# Mutating a minibinder against a MerR-type protein

The target was a bacterial protein containing a MerR-type helix-turn-helix domain, and the starting design was a 65-residue minibinder.

Target sequence: MDYSIGEFSKVTGLGIHTLRYYEHENLIIPLRNASNRRRYSEKDIAWISFIKRLKATGMPIKEIKKYAGLRAEGDATLSERMEMLVQHRQSLNEQIRQLQEHEAMLDEKIAFYRQEIEGHQEDTP

Starting design: FKPGELMSDNDFFEFMTKATAAVFAGDEDDDGESEEGDRRLAEFIRVQPERYEAYNRRMARLLAQ

Structure prediction before any mutation:
């Protein structure tokens, strides 16, 4: 199944002019039919979902563009693309660790306030 | 973009996403397949990297003072 740019816009929630900008930036390049009209596929839907996840997990746009360029080159770049994702996973794991440290600090503060509140309740008959 | 700060590549990309949507919003009758629309979009985009670089050079000089 393939889509016009208008149909793809509705399915993905990306505006038509956003999609034209993404094409110019080589993030998402649709095929063109004999009438030179844009044709997006189910593969492009999966690709935009993956880009959104990379952005949401903090991959810089410059790296996402590099990954997109390598993907367009085909199977010759599989190892390089994998290495980029391994490095991103490592960065994401470090961020998770830091958030867990902050969570632990909050637990200590909450425990302090709980003790203060219980102390005042004990003074009330 | 934020006055008085260097503009990152992420900031520029997000700015460009919003700017293209805003500048071309008046082309509501354009179904996204107009060759003239494609040409106008490409020209708008083509001049922006130089403006981005000039902005950051200016801000870098101001921040170094």
């Amino acid at each position: 199944m393939d889509y016009s740019i208008g149909e793809f816009s509705k399915v993905t929630g990306l505006g038509i002019h956003t999609l034209r900008y993404y094409e110019h930036e080589n993030l998402i390049i649709p095929l063109r039919n004999a009438s030179n009209r844009r044709r997006y596929s189910e593969k492009d839907i999966a690709w935009i979902s993956f880009i959104k996840r990379l952005k949401a997990t903090g991959m810089p746009i410059k790296e996402i563009k590099k990954y997109a360029g390598l993907r367009a080159e085909g199977d010759a770049t599989l190892s390089e693309r994998m290495e980029m994702l391994v490095q991103h996973r490592q960065s994401l794991n470090e961020q998770i660790r830091q958030l867990q440290e902050h969570e632990a600090m909050l637990d200590e503060k909450i425990a302090f306030y709980r003790q203060e509140i219980e102390g005042h309740q004990e003074d009330t008959p | 973009f934020k006055p008085g700060e260097l503009m990152s590549d992420n900031d520029f990309f997000e700015f460009m996403t919003k700017a293209t949507a805003a500048v071309f919003a008046g082309d509501e009758d354009d179904d996204g397949e107009s060759e003239e629309g494609d040409r106008r979009l490409a020209e708008f985009i083509r001049v922006q990297p130089e403006r981005y670089e000039a902005y950051n050079r200016r801000m870098a000089r101001l921040l170094a003072q």

The binder sat against the target with two helices and the loop between them. On helix 1, F13 lay among target Y21, Y22, L27, I61 and K65, while E14 formed a salt bridge with target K55. The loop's D30, D31 and E33 paired with target R20, R37 and R38, respectively. On helix 2, D38 bridged target R20 and R38, L41 rested on target R20, and I45 met target Y21 and H24.

Every structure and effect on binding described here came from computation, not experiment. Each mutant was made from, and compared with, the best design up to that point, called the parent sequence.

1. Carrying D9E/T20M/D38E/I45E, the binder was impaired in predicted binding. Its E9 leaned on target K62, while M20 and E38 kept their predecessors' partners. On helix 2, E45 gained a hydrogen bond to target H24 but brought negative charge near target E25, a repulsion that may have contributed to the loss.

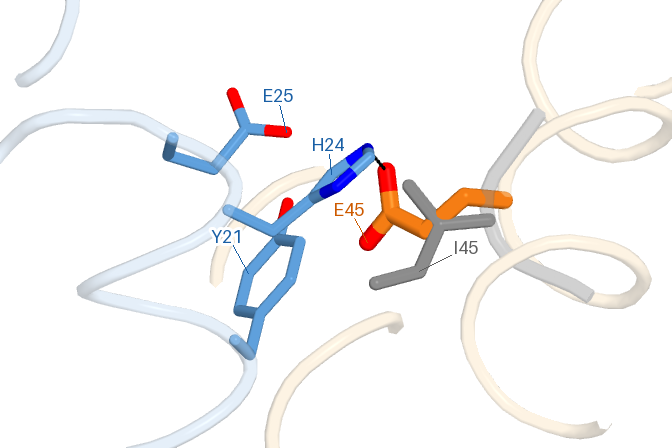
I45E beside target Y21, H24 and E25, with the old side chain gray, the new one orange and target residues blue. Only one of the repeated predictions is pictured each time, with dashes for its possible hydrogen bonds; a bond that most other predictions lack is treated as absent in the text.

2. The F13K/T20N/D31L mutant's predicted grip was far looser than before. It could not be placed reliably on the target. F13K put a charge where a ring had met largely hydrophobic neighbours, and D31L removed the acid paired with target R37; either could have been costly.

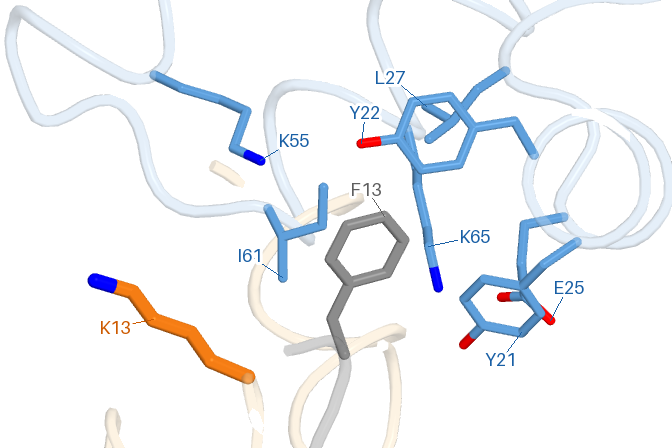
F13K, laid onto the parent's pose, among target Y21, Y22, L27 and I61.

3. The binder with E14D/D38W/A42T was predicted to underperform the parent sequence greatly. No dependable pose emerged. Tryptophan could not replace the salt bridges from binder D38 to target R20 and R38, making it a likely cause, although E14D also shortened the partner of target K55.

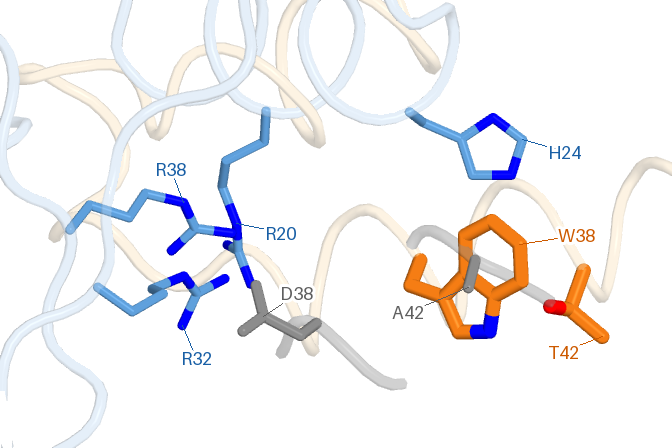
D38W and A42T, laid onto the parent's pose, near target R20, H24, R32 and R38.

4. Computed binding by the F24Y/D30L/E33A/S34Q mutant trailed far behind that of the parent sequence. Its placement was uncertain. The loop had given up the acids serving target R20 and R38, plausibly spoiling its match to this positive surface, though the ring against target H17 had changed too.

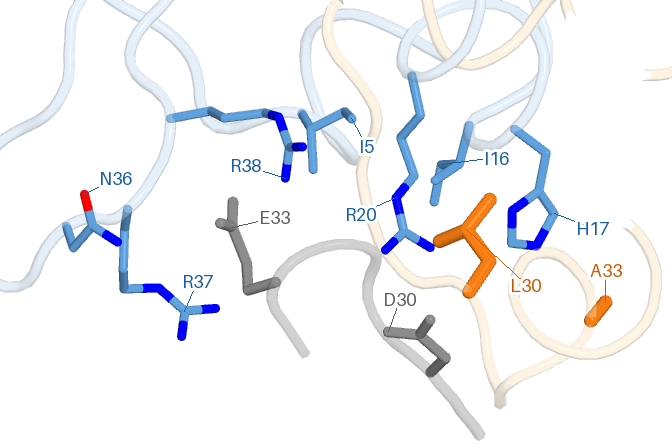
E33A and D30L, laid onto the parent's pose, near target I5, R20, R37 and R38.

5. With D9E/E33D/L41F, the binder improved in predicted binding and became the parent sequence. Its shorter D33 kept the salt bridge and backbone hydrogen bond to target R38, while E9 remained peripheral. On helix 2, leucine had reached only target R20, whereas F41 spanned target H17, R20 and Y21. A broad ring suits such flat side chains and may have helped.

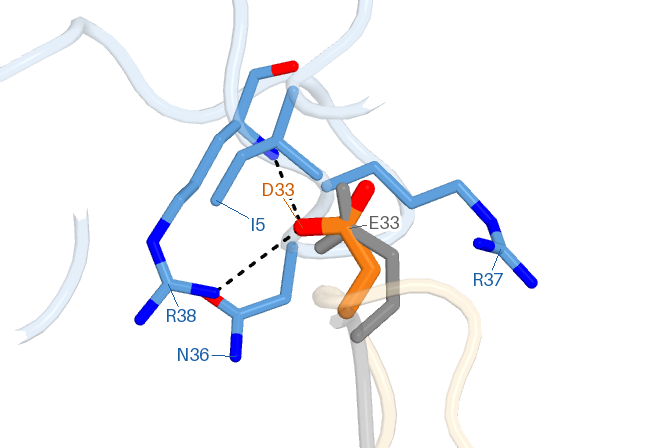
E33D beside target I5, N36, R37 and R38.

6. The E9D/T20I/F41L mutant's modelled hold was much looser than its parent's. Binder I20 now met target H17 and Y21, but L41 lost target H17 and D9 made no lasting contact. The added packing from helix 1 apparently could not replace the ring, or carried a cost of its own.

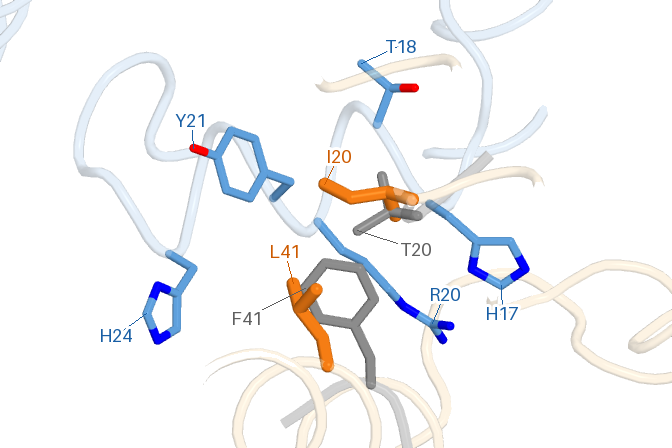
F41L and T20I near target H17, R20 and Y21.

7. The binder with D33Q/G37E fell far short of the parent sequence in predicted binding. Its position on the target was unresolved. D33Q neutralized a partner of target R38, and G37E added bulk to helix 2 near target R20, so lost attraction and crowding were both possible causes.

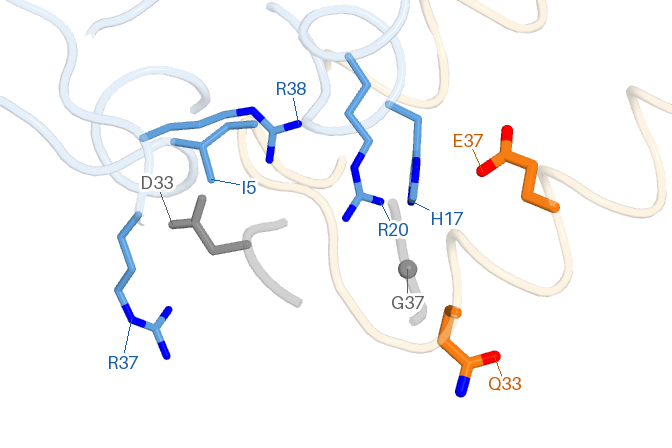
D33Q and G37E, laid onto the parent's pose, near target R20, R37 and R38.

8. Predicted binding by the A22E/I45V mutant surpassed that of the parent sequence, and both mutations were kept. Binder V45 touched target Y21 and H24 as isoleucine had, while position 22 stayed off the interface. Binder D38 gained a salt bridge to target R32, and F13 a contact with target K65. Perhaps the smaller valine let the helices settle differently.

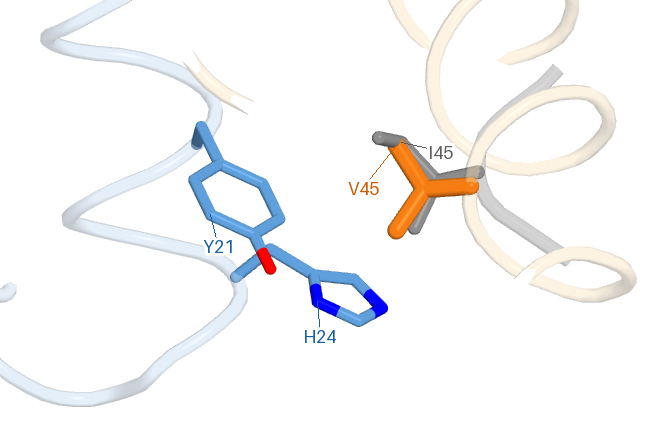
I45V against target Y21 and H24.

9. Carrying F12Q/F13Y, the binder was severely impaired in computed binding. No trustworthy pose was found. Binder F13 had been surrounded by target Y21, Y22, E25, L27, I61 and K65, possibly leaving no room for a hydroxyl. Its neighbour F12 had only grazed target Y21 but might have supported the binder's fold.

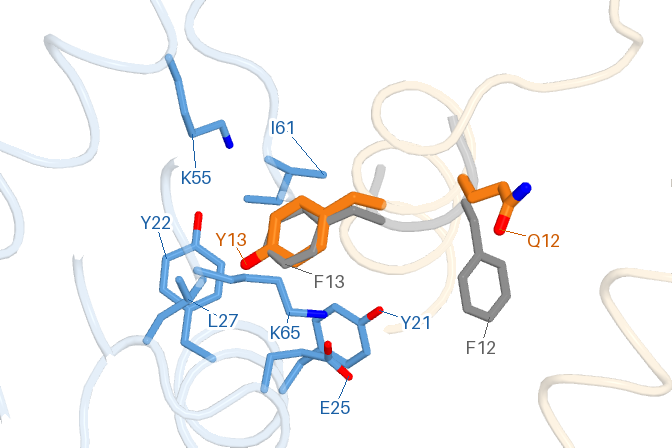
F13Y and F12Q near target Y21, Y22, L27 and I61.

10. The E35A/F41L mutant's predicted grip was looser than before. Binder position 35 had no stable partner in either form, whereas L41 kept target R20 and surrendered target H17 and Y21. The missing ring was the likelier cause.

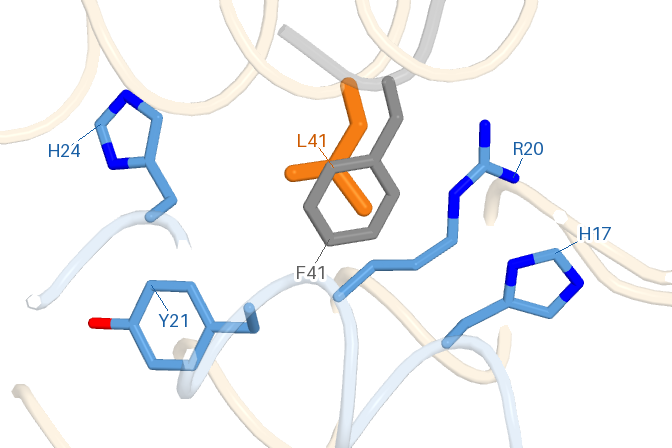
F41L beside target H17, R20, Y21 and H24.

11. The binder with N10D/D11E/E35A/R51K was computed to underperform the parent sequence by a wide margin. On helix 1, D10 lay against target P60 and I61 and hydrogen-bonded to the latter's backbone, just as asparagine had. The other mutations were off the interface, so the contacts left this loss unexplained.

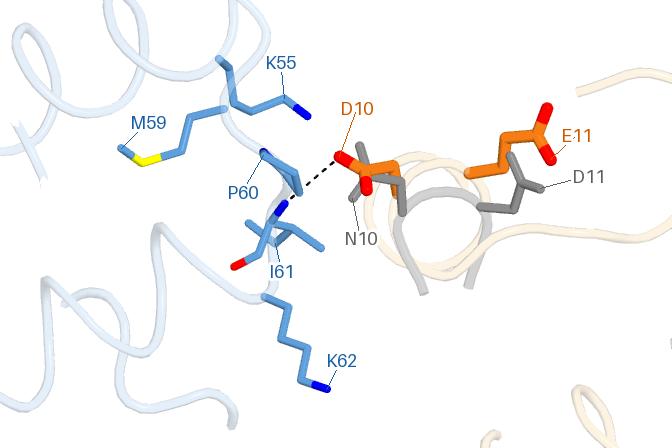
N10D and D11E near target M59, P60, I61 and K62.

12. Modelled binding by the N10D/T17I/T20G mutant trailed that of the parent sequence. Binder D10 retained the old contacts, and I17 added packing against target T18 and a backbone hydrogen bond with target H17. However, binder F13 lost target E25 and K65, and D38 lost target R32, suggesting that local gains came at a cost elsewhere.

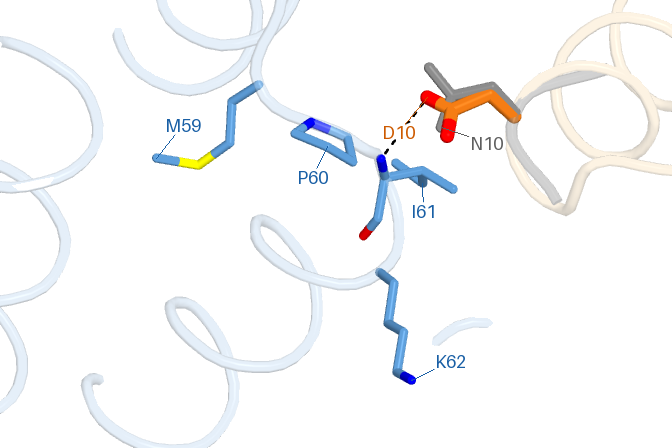
N10D beside target M59, P60, I61 and K62.

13. With N10D/D11Y/P49T/E50A, the binder improved in predicted binding and became the parent sequence. Its D10 again preserved the contacts with target P60 and I61, and the other mutated residues had no stable target partners. Nearby, binder E9 gained packing against target I61 and a salt bridge to target K65. The benefit may have been indirect and could not be assigned to one mutation.

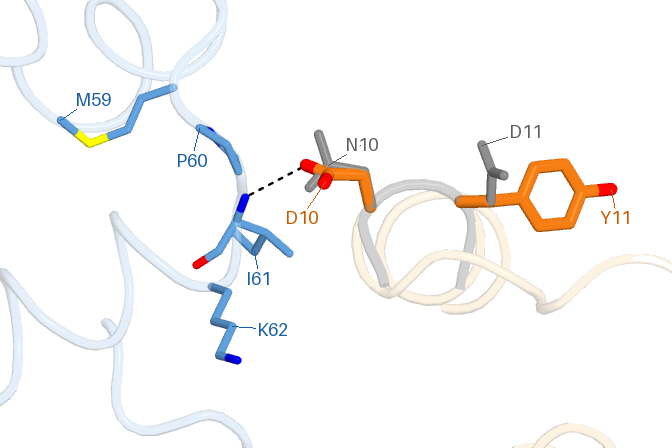
N10D and D11Y near target M59, P60, I61 and K62.

14. The F12M/E14F/D30N/D33A mutant's computed hold was far looser than before. Replacing binder E14, D30 and D33 abolished their salt bridges to target K55, R20 and R38, respectively, and binder E9 lost its bridge to target K65. The neutral replacements offered little contact in return, so lost charge pairing probably mattered.

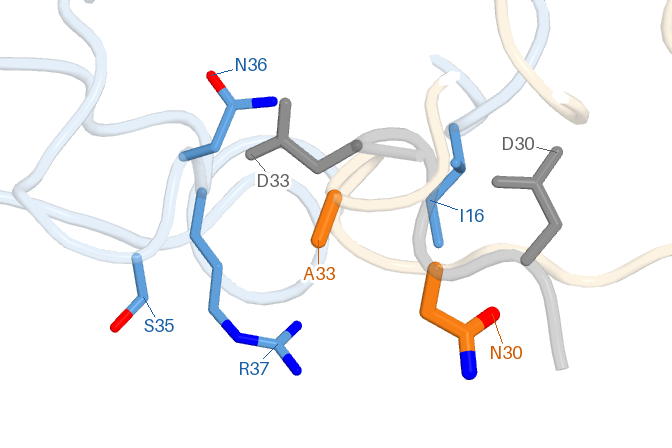
D33A and D30N near target I16, S35, N36 and R37, with the old binder laid onto the new pose.

15. The binder with D31M/F41T was predicted to perform far below the parent sequence. In the loop, M31 lost the salt bridge to target R37 and merely brushed target I5 and I16. Binder T41 hydrogen-bonded to target H17 and still met R20 but no longer reached Y21. The new polar contact seemed a poor exchange for a ring and a charge pair.

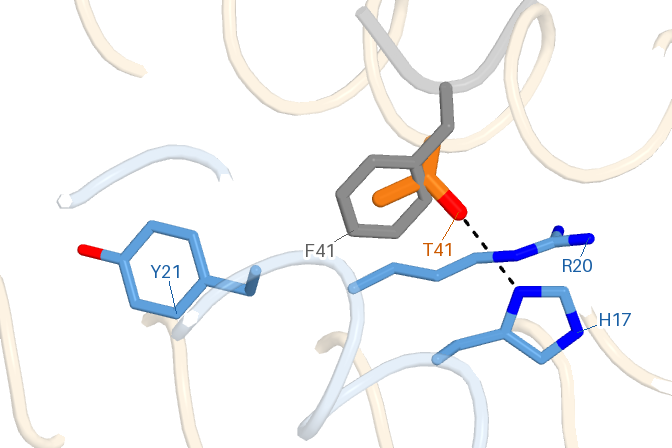
F41T beside target H17, R20 and Y21.

16. Predicted binding by the F13L/T20I/F41L mutant lagged behind that of the parent sequence. Binder L13 retained only target Y21 and I61, and L41 only target R20, although I20 added packing against target H17 and Y21. Leucine preserved hydrophobicity but apparently covered too little of either site.

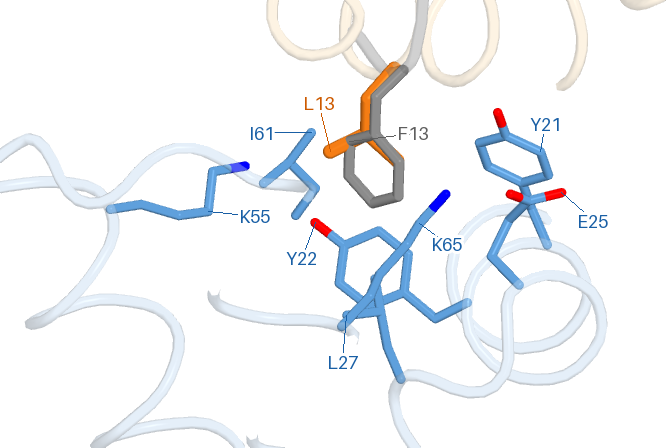
F13L among target Y21, Y22, L27 and I61.

17. Carrying F13I/E14D/D30Y/D33T, the binder was greatly impaired in predicted binding. Its D14 still paired with target K55, but I13 lost target Y22, L27 and K65. In the loop, Y30 met target I5 and I16, and T33 met target N36 and R37, but the salt bridges to target R20 and R38 were gone. Both reduced packing and lost charge probably contributed.

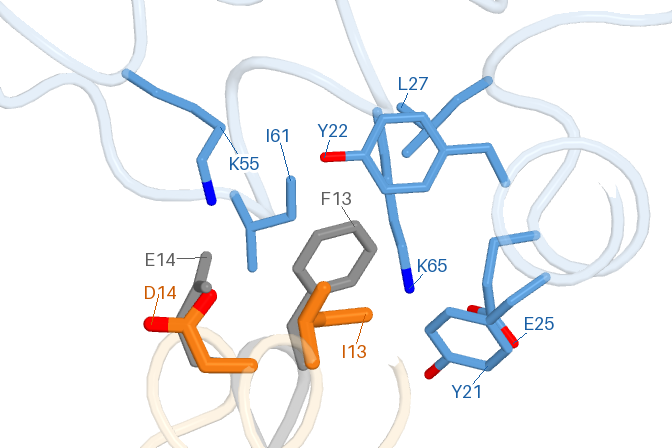
F13I and E14D near target Y21, E25, K55 and I61.

The best design was mutant 13, which was predicted to bind far better than the starting design, with a confidently modelled interface. It had accumulated D9E/N10D/D11Y/A22E/E33D/L41F/I45V/P49T/E50A.

Final design: FKPGELMSEDYFFEFMTKATAEVFAGDEDDDGDSEEGDRRFAEFVRVQTARYEAYNRRMARLLAQ

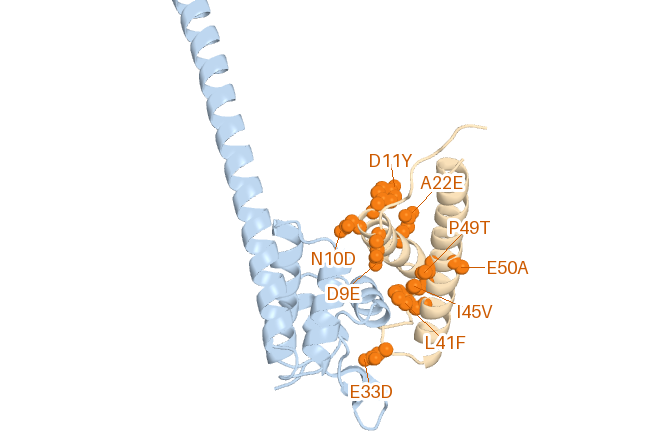
The final complex, with the target pale blue, the binder pale orange and side chains that differ from the start as orange spheres.

Because mutations always came in groups, preferences at single positions remained inferences. The predictions favored two phenylalanines on the binder: F13 among target Y21, Y22, L27 and I61, and F41 across target H17, R20 and Y21. They also favored acids at binder positions 30, 31, 33 and 38, facing target R20, R32, R37 and R38, and at binder positions 9 and 14, facing target K65 and K55. Binder position 10 hydrogen-bonded to the backbone of target I61 as either asparagine or aspartate, and a small hydrophobic residue at position 45 suited target Y21 and H24.

The predictions disfavored replacing either phenylalanine with a smaller or more polar residue, neutralizing the acids that faced the target's arginines, and placing an acid at binder position 45 near target E25. Extra contacts from the middle of helix 1 did not make up for such changes.